Target, a bacterial MaoC-like domain-containing protein: MKLDLKQLVMYAGASQDFNEIHYNFDVAKKAGFSRPIVHGMLTMALCIKEALKNLNAKPQDIKKVKARFINPILLEEDINFEIKEESPDKKIVIVICKKENGETATECKVELK

Starting antibody Fv, with heavy (HC) and light (LC) chains each numbered sequentially: VH: DVQLKQSGPGLVQPSQSLSITCTVSGFSLTEYAVHWVRQSPGKGLEWLGVIFSDGSTNYNAAFISRLTISKDNSKSQVFFKMNSLQANDTGIYYCGRERYFGAITYWGQGTSVTVSS VL: DIQMTQTTSSLSASLGDRVTISCRASQDVDNYLNWYQQKPDGTVKLLIYYAKYLQSGVPSRFSGSGSGTDYSLTISNLEQEDIATYFCQQDDELPETFGGGTKLEIK

Computed backbone of the complex, before any changes:
Amino acid sequence: MKLDLKQLVMYAGASQDFNEIHYNFDVAKKAGFSRPIVHGMLTMALCIKEALKNLNAKPQDIKKVKARFINPILLEEDINFEIKEESPDKKIVIVICKKENGETATECKVELK
Amino acid sequence: DVQLKQSGPGLVQPSQSLSITCTVSGFSLTEYAVHWVRQSPGKGLEWLGVIFSDGSTNYNAAFISRLTISKDNSKSQVFFKMNSLQANDTGIYYCGRERYFGAITYWGQGTSVTVSS
Amino acid sequence: DIQMTQTTSSLSASLGDRVTISCRASQDVDNYLNWYQQKPDGTVKLLIYYAKYLQSGVPSRFSGSGSGTDYSLTISNLEQEDIATYFCQQDDELPETFGGGTKLEIK
């Protein structure tokens, strides 16, 4: 999947995270990126969505979420989500957001009640 | 098959530096974090630090002034360097691959280090 | 830092016994608690992660239990190969910390 500029701007509004590195090309370039980067929390939300789908669960079933932001995701960079681990009782899932080059962008651990 | 093989000197003079290379196979350093742990007679197992897949590090505060962990992803090598060794730094030093979050799933064979006068 | 306490430093048991090794954390570690086996030759293996899940390839006679601050490793039907030192470890926060170990011997 790819995240476009409209989605990053909409997420900035929804989250109230207006760090311009997420939608301003000049700010991103001054920070050393070729284009704006995706909010870490947006990537986390997408990982949670994949975890809930895998567990056939709803957001209110979540006990705890931990995320580790490893590598930044550039605007319109191709990413995918992989279920790397699932506990035998299906209460814990590890979702990895991967970049097309094979690097891990985000590691997400979702635990159900 | 995941393996972590450790190399480096077993005998170190006081005030010298310890260098250990952990060469990994069966996984990518761009995907997994690598931890360092030592075992000493006086303090048992001590966590020393971690290098994450992006190259960032976190060090135990007791060692931060003299410990550097680095890696070369293309060579599948993690480098451990600790300066100013003293007798109480004698012990067995391990590298280990983290699972996704937390537990150290695979351990190196250990490097026995003796600091002698 | 979170202190991990294994009050029993050494334990002697017979083949076929059920043994339980205890671990206490100085604060709630929310099941971020792991168990390791160190063989006499220095080889270390993960047994149990997240308090209760069995690591792949570990015999089912090993099990983990507990919550909050109090955790246990149970070995049912003790075998000769189980001669080792057992360590608990928390990974809830850095620095990760280990218990002092429990040396298991077969009498």

All structures and binding effects described here were computed, and none was measured.

## Variant 1: HC Y100D

HC Tyr100, in CDR-H3, lay against target Lys84, Glu85, Ile94, Ile96 and Glu107. The Y100D mutation was predicted to leave the binder holding the target far less tightly, and the starting design remained the baseline. The variant could not be placed reliably on the target. Aspartate probably failed to cover the isoleucines as the ring had, while bringing negative charge toward the glutamates.

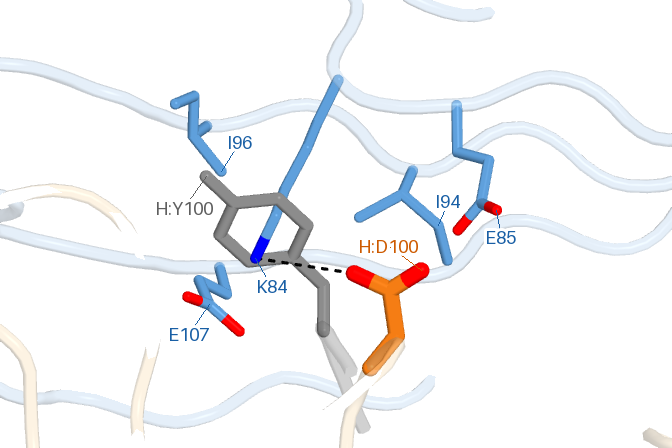
HC Y100D with target Lys84, Glu85, Ile94, Ile96 and Glu107, showing the old side chain in gray, the new one in orange and target residues in blue. Throughout, dashed lines are the polar contacts of just the one model drawn; the text follows the consensus of the predictions, so the two can differ.

## Variant 2: LC K52R

LC Lys52, in CDR-L2, formed a salt bridge with target Asp89. Predicted binding after K52R was essentially unchanged, and the mutation was not kept. Arginine preserved the charge but only grazed Asp89, suggesting that this salt bridge contributed little.

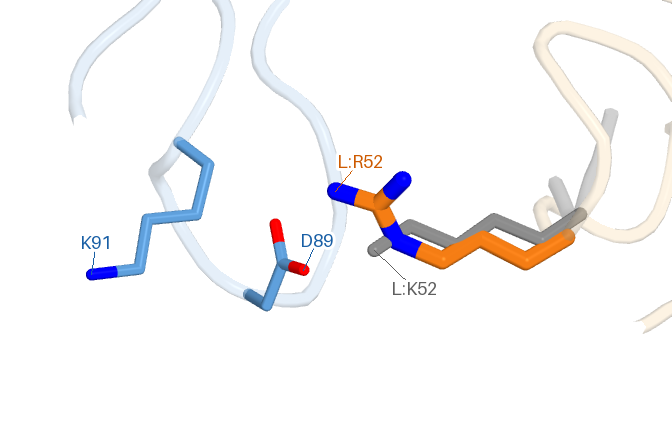
LC K52R with target Asp89 and Lys91.

## Variant 3: HC E31Y

HC Glu31, in CDR-H1, was salt-bridged to target Lys84 and Lys98. With E31Y, the modelled binder held the target much more loosely, so the baseline stood. No dependable binding arrangement emerged. A neutral, bulky ring could not supply the countercharge for these lysines, which may explain the loss.

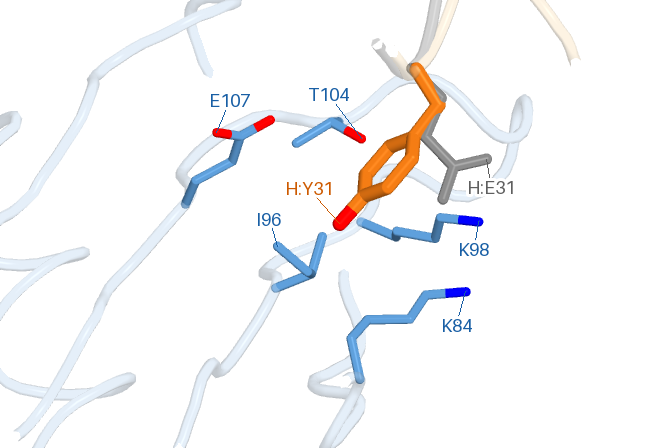
HC E31Y, overlaid on the baseline pose, with target Lys84, Ile96, Lys98, Thr104 and Glu107.

## Variant 4: HC R99D

HC Arg99, in CDR-H3, made an ion pair with target Glu85. The expected effect of R99D on affinity was detrimental, and the mutation was discarded. Aspartate still touched Glu85, presumably replacing attraction with repulsion.

Neighboring contacts also shifted. HC Glu31 traded its salt bridge with target Lys84 for a backbone hydrogen bond, and HC Tyr32 came against that lysine. HC Tyr100 gained a backbone hydrogen bond to target Glu85 but withdrew from Lys84 and Ile94.

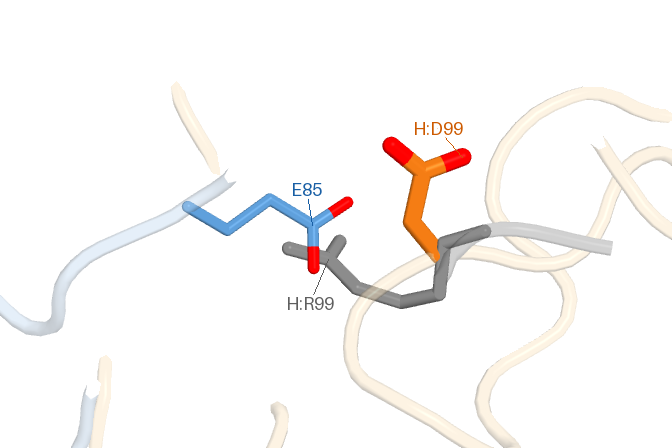
HC R99D with target Glu85.

## Variant 5: HC A33H

HC Ala33, in CDR-H1, had no persistent contact with the target. The A33H variant was predicted to engage the target more strongly than the baseline did, and it became the new baseline. Histidine hydrogen-bonded to target Arg68 and Glu107 and rested against the latter. Its imidazole, able both to donate and to accept hydrogen bonds, apparently suited an oppositely charged pair that alanine was too short to reach.

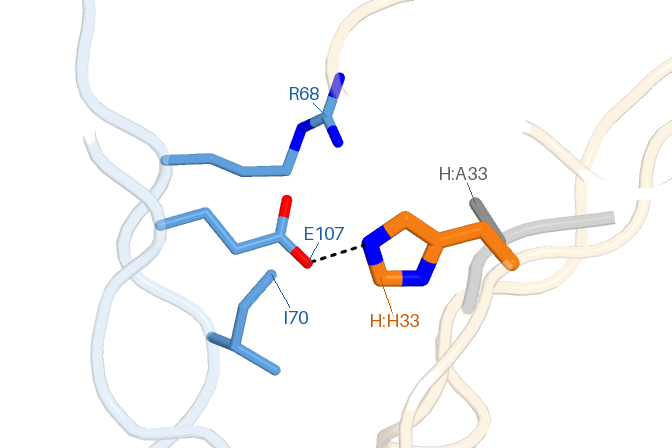
HC A33H with target Arg68, Ile70 and Glu107.

## Variant 6: HC F52Y + LC Y32F + LC Y49L

HC Phe52 (CDR-H2) rested on target Arg68, LC Tyr32 (CDR-L1) lay against target Lys66, and LC Tyr49 (framework) brushed target Pro88. Together, these mutations were predicted to leave the binder attached far less tightly, and none was retained.

HC Tyr52 and LC Leu49 made no lasting target contact. LC Phe32 touched target Lys66 and Lys109, and HC Tyr100 gained contact with target Glu85. These modest changes did not readily explain so large a decline, and no single mutation could be held responsible.

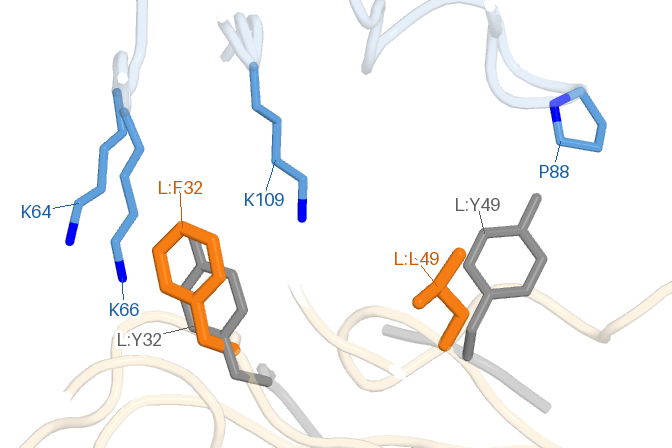
LC Y32F and LC Y49L with target Lys64, Lys66, Pro88 and Lys109.

## Variant 7: HC S53T

HC Ser53, in CDR-H2, made only glancing contact with target Ile70. Computed binding after S53T was about the same, and serine was kept. Threonine touched Ile70 just as lightly, so its extra methyl group seemed to add no useful packing.

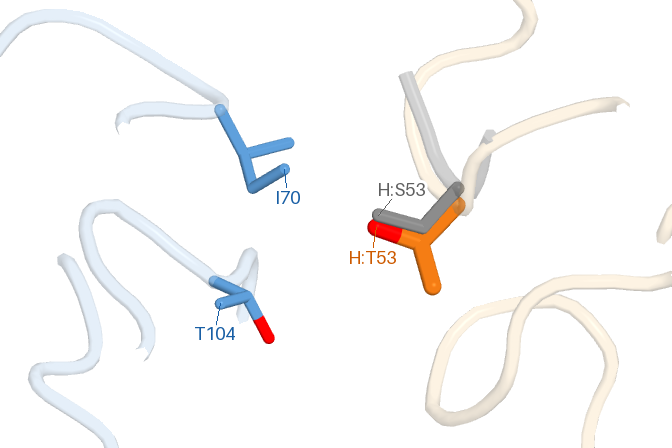
HC S53T with target Ile70 and Thr104.

## Variant 8: HC D54N

HC Asp54, in CDR-H2, sat against Ile70 in a target loop. With D54N, the modelled binder held the target more tightly, and the mutation joined HC A33H in the baseline. Asparagine kept the packing and added a hydrogen bond to the Ile70 backbone. The likely reason was that its amide could donate a hydrogen bond, which the similarly shaped carboxylate could not.

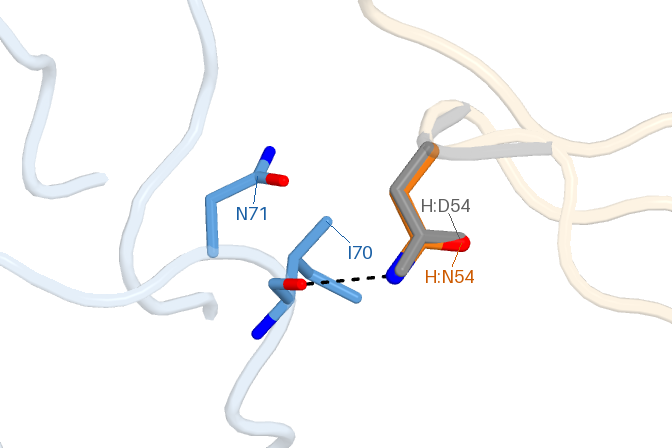
HC D54N with target Ile70 and Asn71.

## Variant 9: HC N54L

HC Asn54 contacted target Ile70 and hydrogen-bonded to its backbone. The expected effect of N54L on affinity was strongly detrimental, so asparagine stayed. Leucine lay against target Ile70 and Asn71 but lacked the hydrogen bond.

Elsewhere, LC Asp92 gained a backbone hydrogen bond to target Lys66, while HC Glu31 lost its salt bridge to target Lys84 and HC His33 its packing against target Glu107. Taken with the aspartate result, this suggested that the position favored a hydrogen-bond donor over additional nonpolar surface.

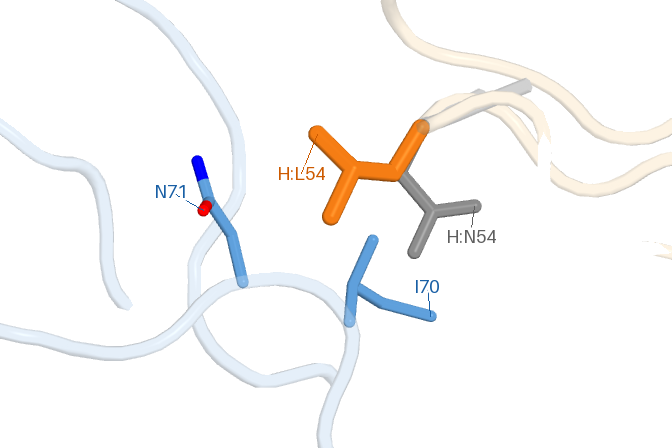
HC N54L with target Ile70 and Asn71.

## Variant 10: LC Y53F

LC Tyr53, in CDR-L2, covered target Ser87, Pro88, Asp89 and Ile92 and hydrogen-bonded to Asp89. The Y53F variant was predicted to engage the target about as strongly as the baseline did, and it was not adopted. Phenylalanine remained against Ser87, Pro88 and Asp89, without the hydrogen bond or the Ile92 contact.

LC Asp30 gained a salt bridge to target Lys63 while nearing the similarly charged Glu111. LC Asp92 paired with target Lys64, and LC Tyr50 lost its packing against target Glu111. The hydroxyl appeared dispensable, although these shifts may have offset its loss.

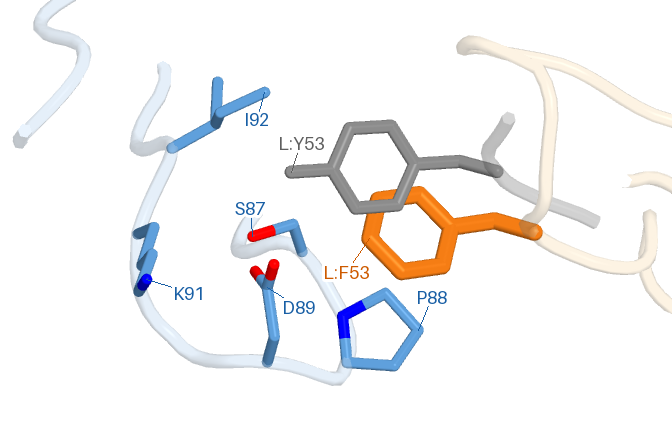
LC Y53F with target Ser87, Pro88, Asp89, Lys91 and Ile92.

## Variant 11: LC K52H

In the current baseline, LC Lys52 only skimmed target Asp89. The K52H mutation was predicted to leave the binder holding the target about as tightly, and lysine was retained. Histidine had no stable target contact. As with arginine, the result implied that little depended on this position.

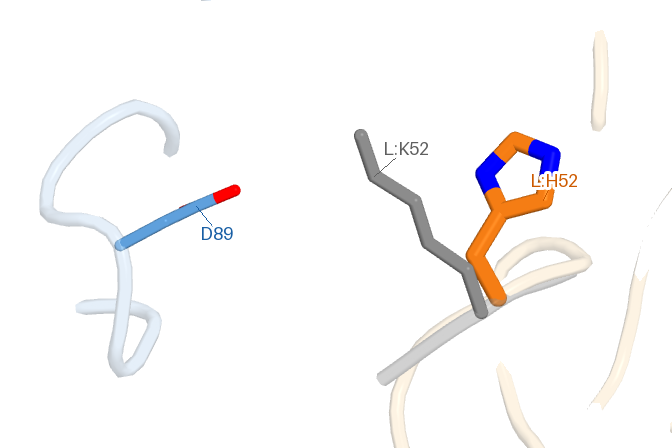
LC K52H with target Asp89.

## Variant 12: HC F52H

HC Phe52 made marginal contact with target Arg68 in this baseline model. Predicted binding after F52H was roughly unchanged, and the baseline stood. Histidine did not consistently reach the target, so the phenylalanine contact was probably minor. Losing that contact therefore seemed an insufficient explanation for variant 6.

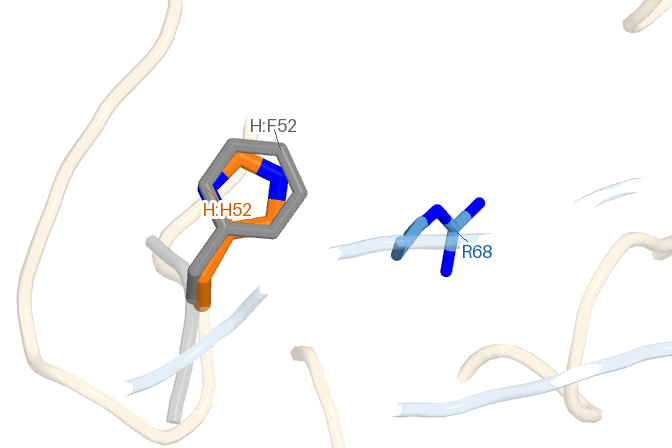
HC F52H with target Arg68.

## Variant 13: LC Y32L

LC Tyr32 rested against target Lys66. With Y32L, the modelled binder held the target much as the baseline did, and the mutation was not carried forward. Leucine only brushed target Lys64 and Lys109. An aromatic ring evidently was not required here, and neither residue offered a countercharge to the surrounding lysines.

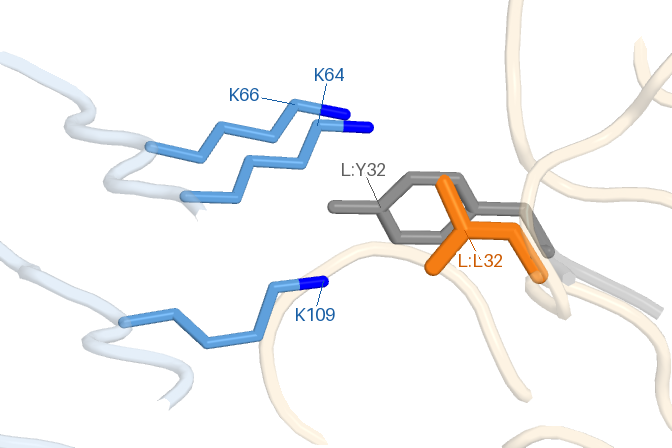
LC Y32L with target Lys64, Lys66 and Lys109.

## Variant 14: HC F101L + HC T105D + LC Y32E

In CDR-H3, HC Phe101 lay across target Lys66, Ala67, Arg68, Ile94, Glu107, Cys108 and Lys109, whereas HC Thr105 had no regular target contact. LC Tyr32 touched target Lys66. The expected effect of the combined mutations on affinity was beneficial, and all three entered the baseline.

HC Leu101 preserved the phenylalanine's contacts except with Ile94, and HC Asp105 remained unengaged. LC Glu32 formed salt bridges with target Lys64, Lys66 and Lys109 while still lying against Lys66. Nearby, LC Asp30 gained packing and a backbone hydrogen bond with target Lys64, and LC Asp91 a backbone hydrogen bond with target Lys66. HC Glu31 lost its salt bridge to target Lys98, and HC Tyr100 its contact with target Glu107.

Charge complementarity with the lysine cluster was a plausible contributor, but no variant isolated any of these mutations.

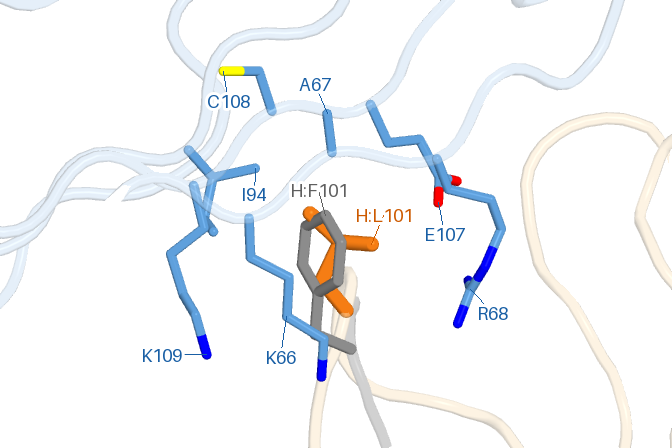
HC F101L with target Lys66, Ala67, Arg68, Ile94, Glu107, Cys108 and Lys109.

## Variant 15: HC H33E + LC E32D + LC Y53V

HC His33 hydrogen-bonded to target Arg68 and Glu107, and LC Glu32 paired with target Lys64, Lys66 and Lys109. LC Tyr53 contacted target Ser87, Pro88, Asp89 and Ile92. The combined variant was predicted to engage the target far less strongly than the baseline did, and it was set aside.

HC Glu33 formed a salt bridge with Arg68 but placed its negative charge beside Glu107. The shorter LC Asp32 retained Lys64 and Lys109 but missed Lys66, and LC Val53 merely grazed Ser87 and Pro88. HC Leu101 also lost target Lys66, while LC Tyr50 exchanged its packing and hydrogen bond with target Glu111 for contact with Lys109. Repulsion, shorter reach and reduced packing could each have contributed, and their effects were not separable.

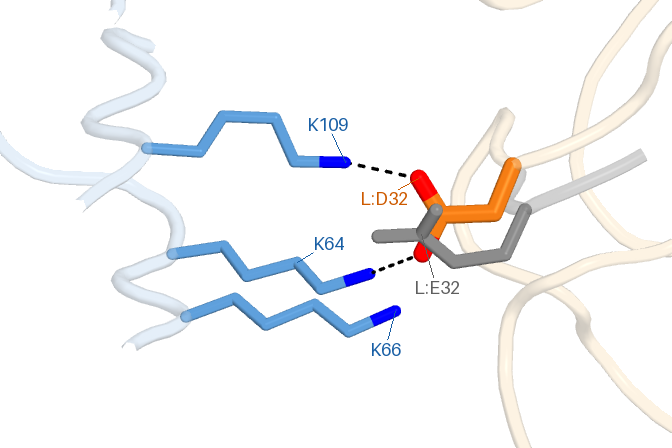
LC E32D with target Lys64, Lys66 and Lys109.

## Final design and target preferences

The best design was variant 14, carrying HC A33H + HC D54N + HC F101L + HC T105D + LC Y32E. Its interface was modelled with confidence, and its predicted binding was far better than that of the starting design.

Final sequence: VH: DVQLKQSGPGLVQPSQSLSITCTVSGFSLTEYHVHWVRQSPGKGLEWLGVIFSNGSTNYNAAFISRLTISKDNSKSQVFFKMNSLQANDTGIYYCGRERYLGAIDYWGQGTSVTVSS VL: DIQMTQTTSSLSASLGDRVTISCRASQDVDNELNWYQQKPDGTVKLLIYYAKYLQSGVPSRFSGSGSGTDYSLTISNLEQEDIATYFCQQDDELPETFGGGTKLEIK

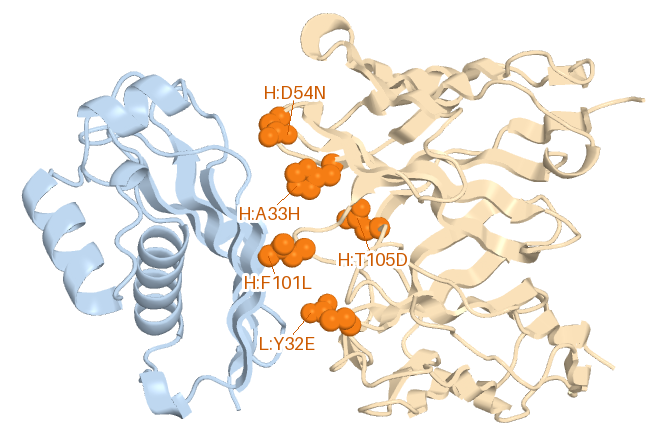
The whole final complex, with the target in pale blue, the binder in pale orange and side chains that differ from the start as orange spheres.

The predictions favored a binder that covered the target's strands with CDR-H3 and matched the surrounding charges. They supported a large ring at HC 100 over target Ile94 and Ile96, and accommodated phenylalanine or leucine at HC 101. They also favored an acid at HC 31 facing target Lys84 and a base at HC 99 facing target Glu85. The clearest predicted gains came from polar side chains with suitable partners: histidine at HC 33 between target Arg68 and Glu107, and asparagine at HC 54 against the target Ile70 backbone.

With less direct evidence, the models favored glutamate at LC 32 among target Lys64, Lys66 and Lys109, and an aromatic ring at LC 53 along the target Ser87–Asp89 loop. The substitutions tested singly at LC 52, HC 52 and HC 53 made little predicted difference. The predictions argued against aspartate at HC 99 or HC 100, tyrosine at HC 31 and leucine at HC 54. More tentatively, they disfavored an acid at HC 33 and shortened side chains at LC 32 and LC 53 when glutamate and tyrosine were replaced there in the same variant.